Q: The target is a DUF4258 domain-containing protein from Bdellovibrionales: MPIKKVTVIQDVITALEGGALIPSKHALLQMKERNIDLSDVEEAVYRAVREEQKDSLTEQGMDWKYAIRGMNDNGDKDLRLVVVYLDAPKMLLVTAIDKNK

The starting binder is a nanobody: EVQLVESGGGTVQPGGSLRLSCEVSGTDFDYSAVGWDRQAPGKQRELVATISMFGFTNYADSVKGRFAISRDKDKNTVYLEMNNLKPEDTAVYYCDVLEAPEEGPGLVRSWGQGTQVTVSS

Folding the sequences together gives this model.
Amino acid sequence: MPIKKVTVIQDVITALEGGALIPSKHALLQMKERNIDLSDVEEAVYRAVREEQKDSLTEQGMDWKYAIRGMNDNGDKDLRLVVVYLDAPKMLLVTAIDKNK
Amino acid sequence: EVQLVESGGGTVQPGGSLRLSCEVSGTDFDYSAVGWDRQAPGKQRELVATISMFGFTNYADSVKGRFAISRDKDKNTVYLEMNNLKPEDTAVYYCDVLEAPEEGPGLVRSWGQGTQVTVSS
Repeated sequence: MPIKKVTVIQDVITALEGGALIPSKHALLQMKERNIDLSDVEEAVYRAVREEQKDSLTEQGMDWKYAIRGMNDNGDKDLRLVVVYLDAPKMLLVTAIDKNK
Repeated sequence: EVQLVESGGGTVQPGGSLRLSCEVSGTDFDYSAVGWDRQAPGKQRELVATISMFGFTNYADSVKGRFAISRDKDKNTVYLEMNNLKPEDTAVYYCDVLEAPEEGPGLVRSWGQGTQVTVSS
């Protein structure tokens, strides 16, 4: 088992503000289908808490996927965001889910 | 295919100003991080400025306070305003775009052909 990071929320915020948080093509498609825009993601990141029970391993089993959970500013979307670490400071957003749907 | 066309380069005196433009096509500009790199003769290419798809800007220390990046999503264009130019700013400036790949977690970066900026008296 690879070692889990303990600073996930801080690292996501750092990546977001540093231009290093990039959605995958899959995440972008899911955002479009679920009416989640970039501002919803940004707002949820700043409100996020860890959802550690939803962490999982990548398909290769070499890295963790980290789940965080936060609401947008309007309060109408409660997002689960799933991220993977790339070469520091980069992070990939692999999933965005609105739990209110 | 992604195409990036830089313009606005030229020769200016120290202390002068230039505005670079880069028109981006062949990708979803709204969901791309865009930026500027530069390469002086005999030196490695260096990142100058970026603006993320979320709107966050970042600058190399050597240009902070003098350069400003912005974009116009309606025109698919990214700009670099360069003020108080110095001889060490002389370089070829390249527009770049960073987008998620079609598959896998890897990131894809594309560059234009560049525009020359020369700062000399």

How does it sit on the target?

A: Every structure and outcome here is a prediction, with no laboratory measurement behind it. Numbering is sequential along each chain rather than by an antibody scheme.

In the binder's CDR2, F54 lies against target L16, L21, L38, V41 and E42, and F56 against target L16, E17, E42 and Y46. Binder M53 meets target P23 and L38, while binder N58 hydrogen-bonds to the backbone of target E17. Y31 in CDR1 rests on target L28 and L38. In CDR3, E99 forms a salt bridge with target K25, A100 meets target S24, and L107 covers target I22, L86 and K90.

Q: What does the binder mutation F54M do?

A: F54M comes out far behind in the prediction. Phenylalanine sits among target L16, L21, L38, V41 and E42, whereas the methionine design cannot be placed reliably. A flexible chain probably fills this largely hydrophobic patch less well than a flat, nonpolar ring. The starting design remains the template, meaning the best so far and the basis for further mutations.

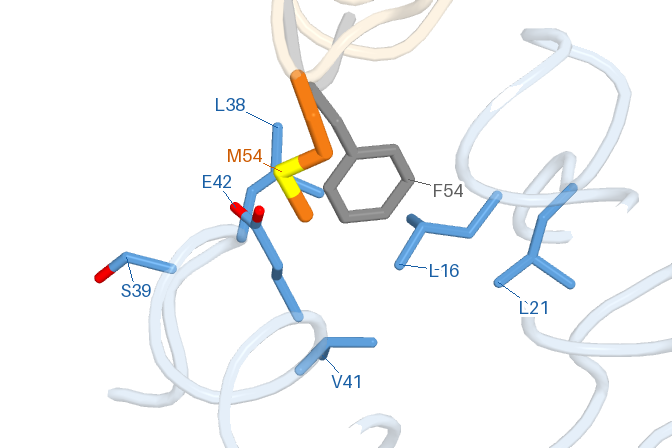
F54M with target L16, L21, L38, V41 and E42, showing the old side chain in gray, the new one in orange and target residues in blue. Dashes in these pictures mark polar contacts in a single prediction; the text follows the consensus of the predictions, so the two can differ.

Q: What about A100V with L107T?

A: That design is expected to be a weaker binder. Binder position 100 trades its contact with target S24 for a faint one with P23, and T107 only grazes target I22 and K90, losing L86. Shorter, polar threonine may cover that surface poorly, though either mutation could be responsible.

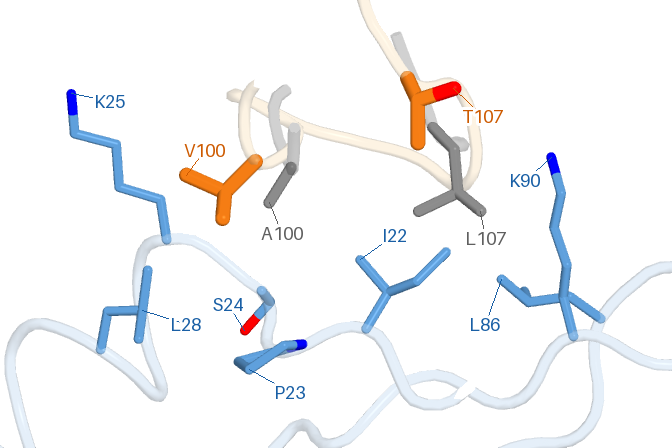
A100V and L107T with target I22, P23, S24, L86 and K90.

Q: And Y31Q?

A: Y31Q falls far behind the template in the prediction. Glutamine keeps target L28 but loses L38, and binder A100 leaves target S24. The broad tyrosine ring seems better suited to spanning these leucines than a narrow, polar side chain.

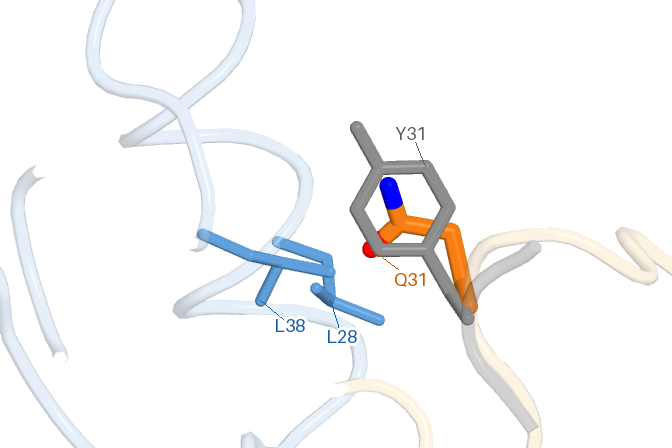
Y31Q beside target L28 and L38.

Q: How do E102Y and P105V in CDR3 fare?

A: They come out about level in the prediction, so the template stays. Tyrosine lies against target K25 as glutamate does. Valine settles on target L92, where proline only brushes target L86 and L92, but the closer contact brings no evident net gain.

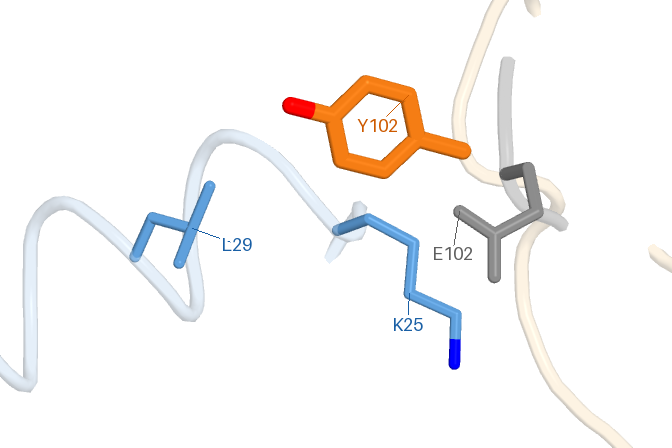
E102Y with target K25 and L29.

Q: What happens with N58S?

A: A weaker binder is expected. Asparagine hydrogen-bonds to the backbone of target E17 and rests against G18, while serine makes no lasting contact. Serine can form hydrogen bonds too, but is probably too short to do so here.

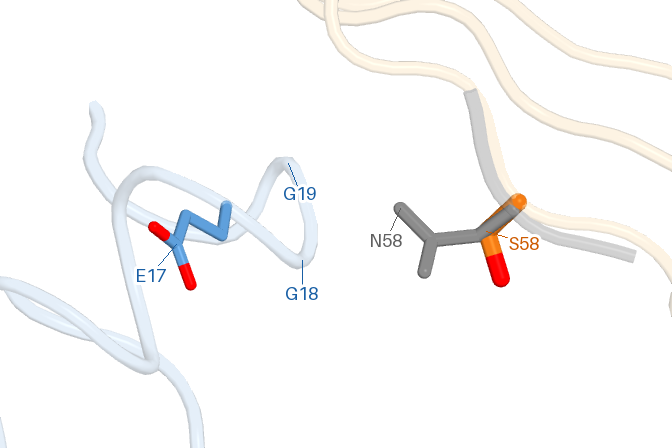
N58S near target E17, G18 and G19.

Q: What about P101A in CDR3?

A: P101A comes out ahead in the prediction and becomes the template. Both side chains only skim target K25, so their contacts do not explain the gain. Removing proline's backbone constraint may let the loop settle more comfortably.

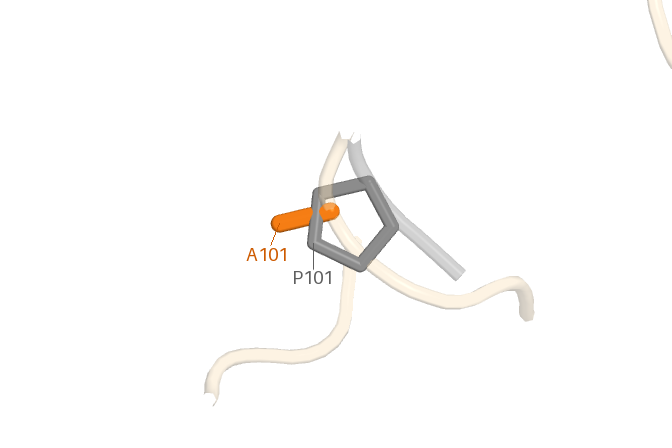
P101A, with no target residue near enough to be drawn.

Q: How does F56A do on this template?

A: It is expected to be a much weaker binder. Alanine retains target E17 but gives up L16, E42 and Y46. A methyl group presumably cannot reach across the surface that the ring covers.

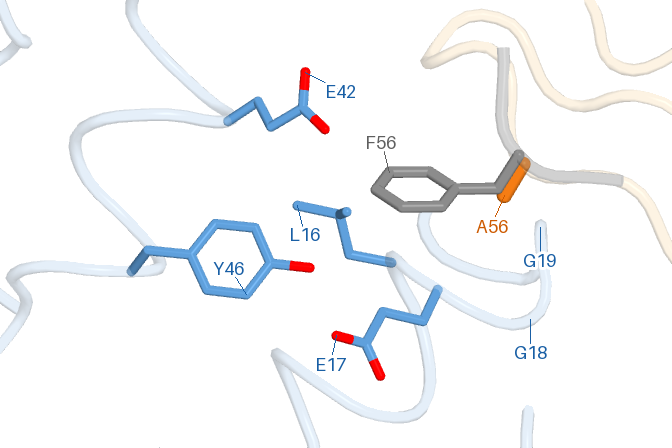
F56A with target L16, E17, E42 and Y46.

Q: And E99L together with A100F?

A: The prediction puts this design far behind, with no dependable placement on the target. In the template, binder E99 pairs with target K25 and binder A100 sits against target S24. Removing the charge or crowding the loop with a large ring could be the cause, but these effects cannot be separated.

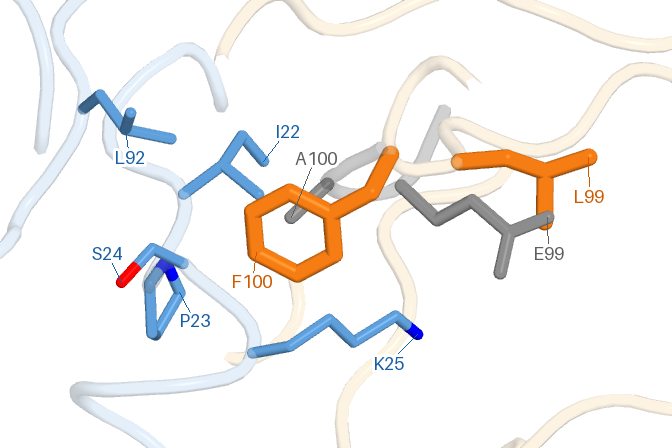
E99L and A100F laid onto the template's pose, with target I22, P23, S24, K25 and L92.

Q: What comes of combining Y31Q and F54V?

A: A much weaker binder is expected, and its position on the target is uncertain. In this template, binder Y31 meets target L28, K32 and L38, while binder F54 fills the patch around target L16, L21 and V41. Both rings are now gone. Since Y31Q is already costly alone, valine's share is unclear.

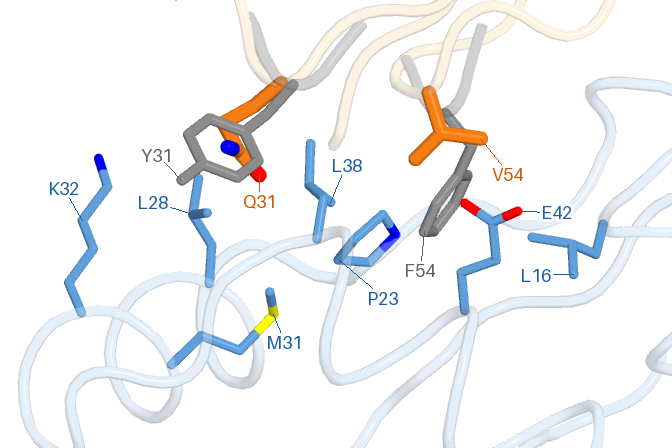
Y31Q and F54V laid onto the template's pose, with target L16, L28, K32, L38 and E42.

Q: How about D28H in CDR1 with F54Y?

A: This pair lands far behind in the prediction. Binder D28's salt bridge with target K32 gives way to a glancing histidine contact with target K25. Tyrosine keeps target L16, L21 and L38 and hydrogen-bonds to the L21 backbone, but loses V41 and E42. Binder Y31 also leaves target K32, and binder N58 leaves target G18. The hydroxyl may shift the ring unfavorably, although the missing salt bridge could matter too.

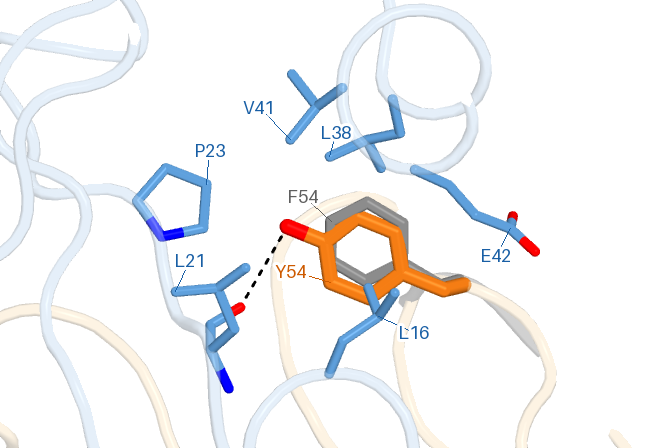
F54Y among target L16, L21, L38, V41 and E42.

Q: What do A33S in CDR1 and M53L do?

A: The design is expected to be a stronger binder, and both mutations join P101A in the template. Alanine only brushes target G19 and I22, whereas serine sits against G19 and hydrogen-bonds to its backbone. Leucine keeps methionine's contacts with target P23 and L38 but drops I22.

The new hydrogen bond or the less flexible leucine may account for the gain, though neither is isolated. It comes despite binder Y31 losing target K32, binder N58 losing target G18, and binder E99 losing its salt bridge with target K25.

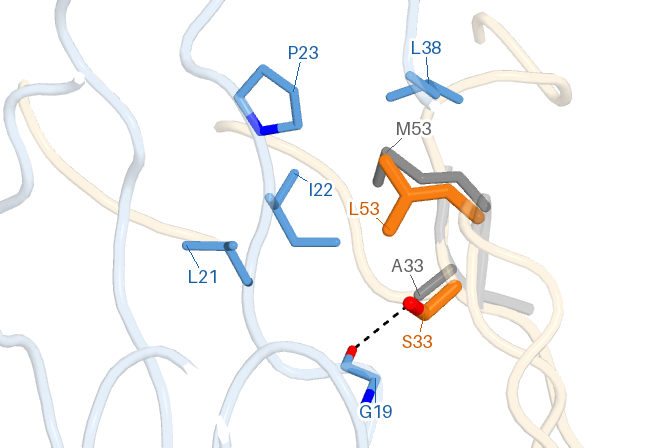
A33S and M53L with target G19, I22, P23 and L38.

Q: What about F56V with E99Q?

A: They come out far behind the new template in the prediction. Valine holds only target E17, losing L16, E42 and Y46. Binder E99 by now only grazes target I22 and K25, and glutamine still grazes I22. The resemblance to F56A makes the missing ring the likelier cause.

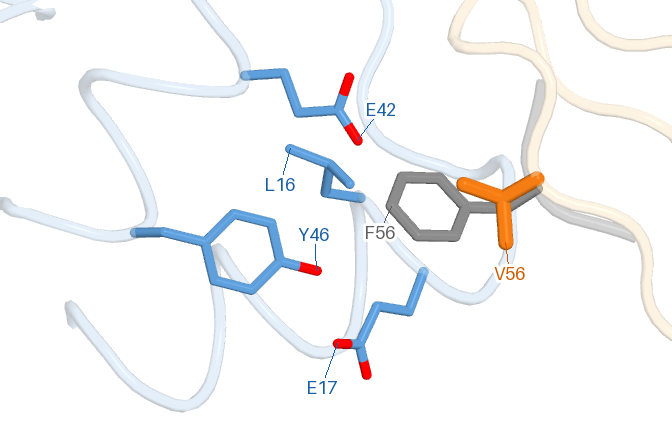
F56V with target L16, E17, E42 and Y46.

Q: And F54L with L107P?

A: That is expected to be a far weaker binder, and no reliable bound arrangement emerges. The mutations alter both the ring lying among target L16, L21 and L38 and the leucine covering target I22, L86 and K90. Leucine may have the wrong shape to replace the ring, and proline may distort CDR3.

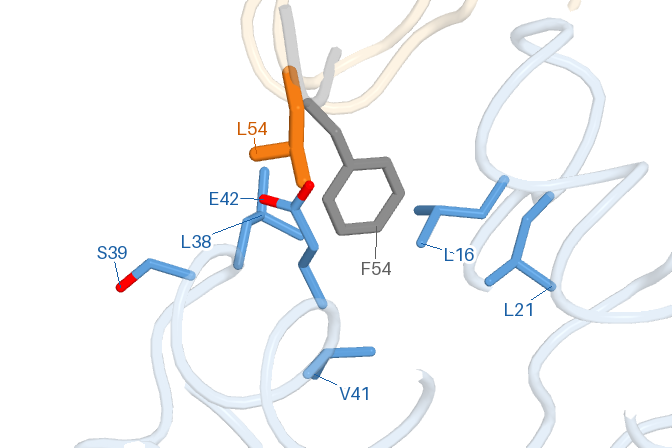
F54L with target L16, L21, L38, V41 and E42.

Q: How do D28E and A101L compare with the template?

A: Predicted binding is about the same, and neither is carried forward. Aspartate only skims target L28 and K32, while the longer glutamate rests on L28 and forms a salt bridge with K32. Binder L101, like alanine, hardly reaches target K25. An exposed salt bridge may add little because both charges are already well solvated by water.

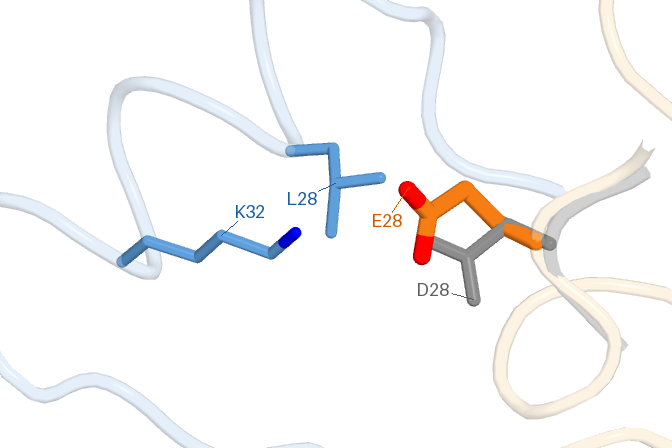
D28E beside target L28 and K32.

Q: What happens with S52N and F56I, both in CDR2?

A: In the prediction, this design trails by a wide margin. Asparagine turns serine's faint contacts with target L16 and G19 into a hydrogen bond to the L16 backbone. Isoleucine keeps target L16 and E17 but loses E42 and Y46, and binder S33 fits less closely against target G19. The added bond apparently cannot offset those losses.

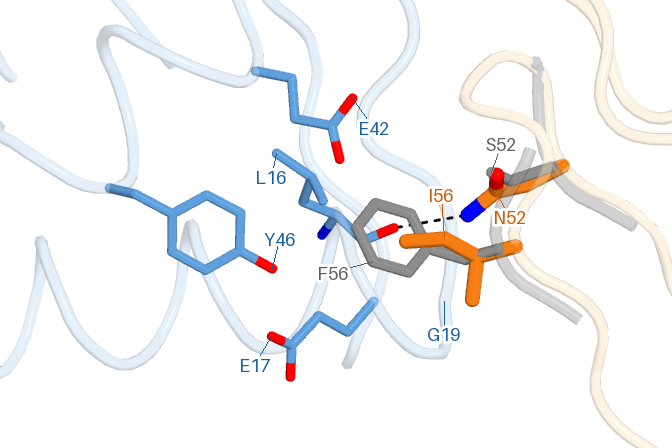
S52N and F56I with target L16, E17, G19, E42 and Y46.

Q: What about T50I in CDR2 with L107Q?

A: The expectation is a much weaker binder. Isoleucine loses threonine's light contact with target G18, and glutamine keeps target I22 without L86 or K90. Binder S33 loses target G19, hydrogen bond included, and binder F54 exchanges target E42 for P23. Binder Y31 and P105 gain target K32 and L92, respectively. Such scattered changes suggest a shift of the whole binder, which either mutation might cause.

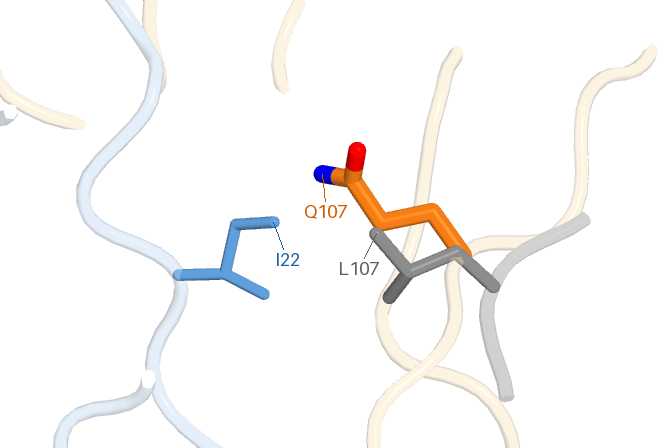
L107Q with target I22, the old binder laid onto the new pose.

Q: And Y31P with E102M?

A: This design comes out behind in the prediction. Proline loses tyrosine's contacts with target L28 and L38, and methionine only brushes target K25, with which binder E102 forms a salt bridge in this template. Binder S33 also loses target G19, and binder F54 loses target E42. Binder F29, S32 and S52 pick up target L28, I22 and G19, respectively, which may partly compensate.

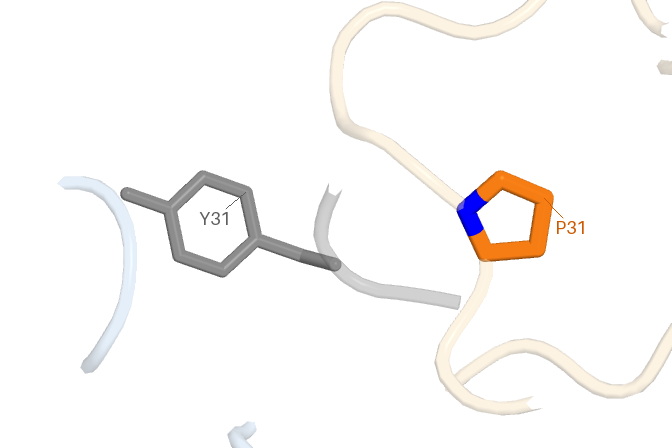
Y31P, the old binder laid onto the new pose, with no target residue close enough to be drawn.

Q: How does F54I fare with A101D?

A: The pair is expected to make a much weaker binder. Isoleucine retains target L16 and E42 but loses L21, L38 and V41. Binder F56 also comes away from target L16, E42 and Y46, while binder L53 gains target I22. Aspartate, like alanine, only skims target K25, so the contacts point toward F54I.

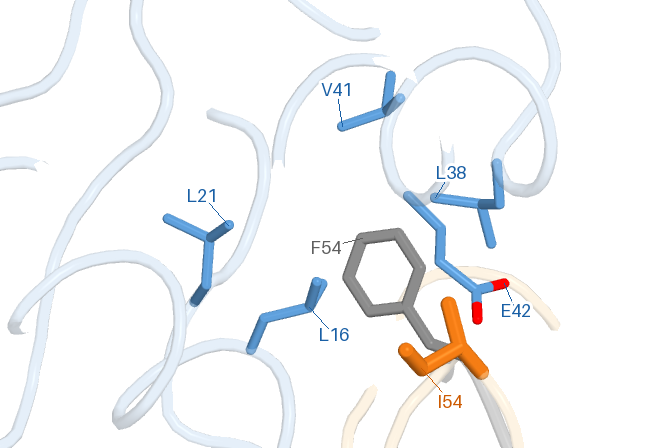
F54I with target L16, L21, L38, V41 and E42.

Q: And F54I by itself?

A: It too comes out far behind in the prediction. Again isoleucine holds only target L16 and E42, binder L53 gains target I22, and binder F56 loses target L16, E42 and Y46. F54I is therefore sufficient without A101D. The F54 ring probably both fills its own patch and helps seat the neighboring ring.

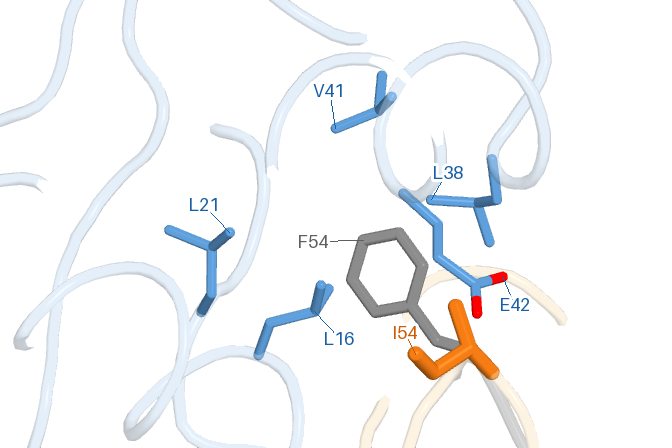
F54I alone, among target L16, L21, L38, V41 and E42.

Q: Which design is best overall?

A: The one carrying A33S, M53L and P101A. It is expected to be a much stronger binder than the starting design, and its interface is predicted with confidence.

Its sequence is: EVQLVESGGGTVQPGGSLRLSCEVSGTDFDYSSVGWDRQAPGKQRELVATISLFGFTNYADSVKGRFAISRDKDKNTVYLEMNNLKPEDTAVYYCDVLEAAEEGPGLVRSWGQGTQVTVSS

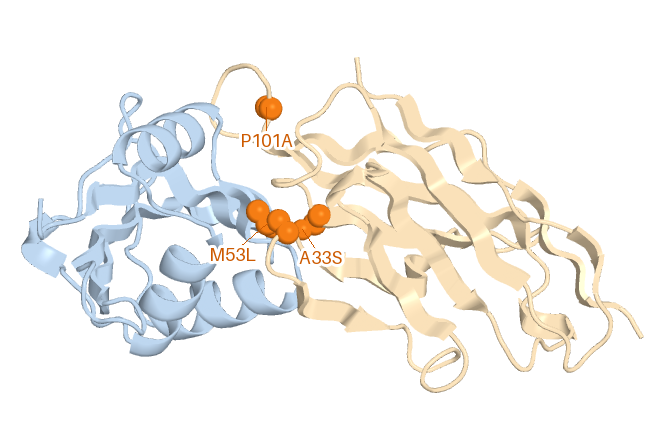
The whole final complex, with the target in pale blue, the binder in pale orange and the side chains from A33S, M53L and P101A as orange spheres.

Q: What does this target want from a binder?

A: Above all, the predictions favor phenylalanine at binder positions 54 and 56, the first in the patch formed by target L16, L21, L38, V41 and E42, the second reaching from target L16 and E17 to E42 and Y46. Around these, they favor binder Y31 across target L28 and L38, binder N58 bonded to the backbone of target E17, and probably the hydrophobic binder L107 over target I22, L86 and K90, although that position never changes alone. They also favor alanine over proline at binder 101, and the pairing of a small hydrogen-bonding serine at 33 with leucine at 53.

The changes to avoid are smaller or aliphatic replacements for the binder's phenylalanines at 54 and 56, loss of the ring at 31 and a shorter side chain at 58. Tyrosine at 54, bulkier residues at 100 and polar residues or proline at 107 are also suspect, on the evidence of paired mutations. An extra hydrogen bond or salt bridge does not reliably improve predicted binding, so keeping the aromatic side chains seated comes first.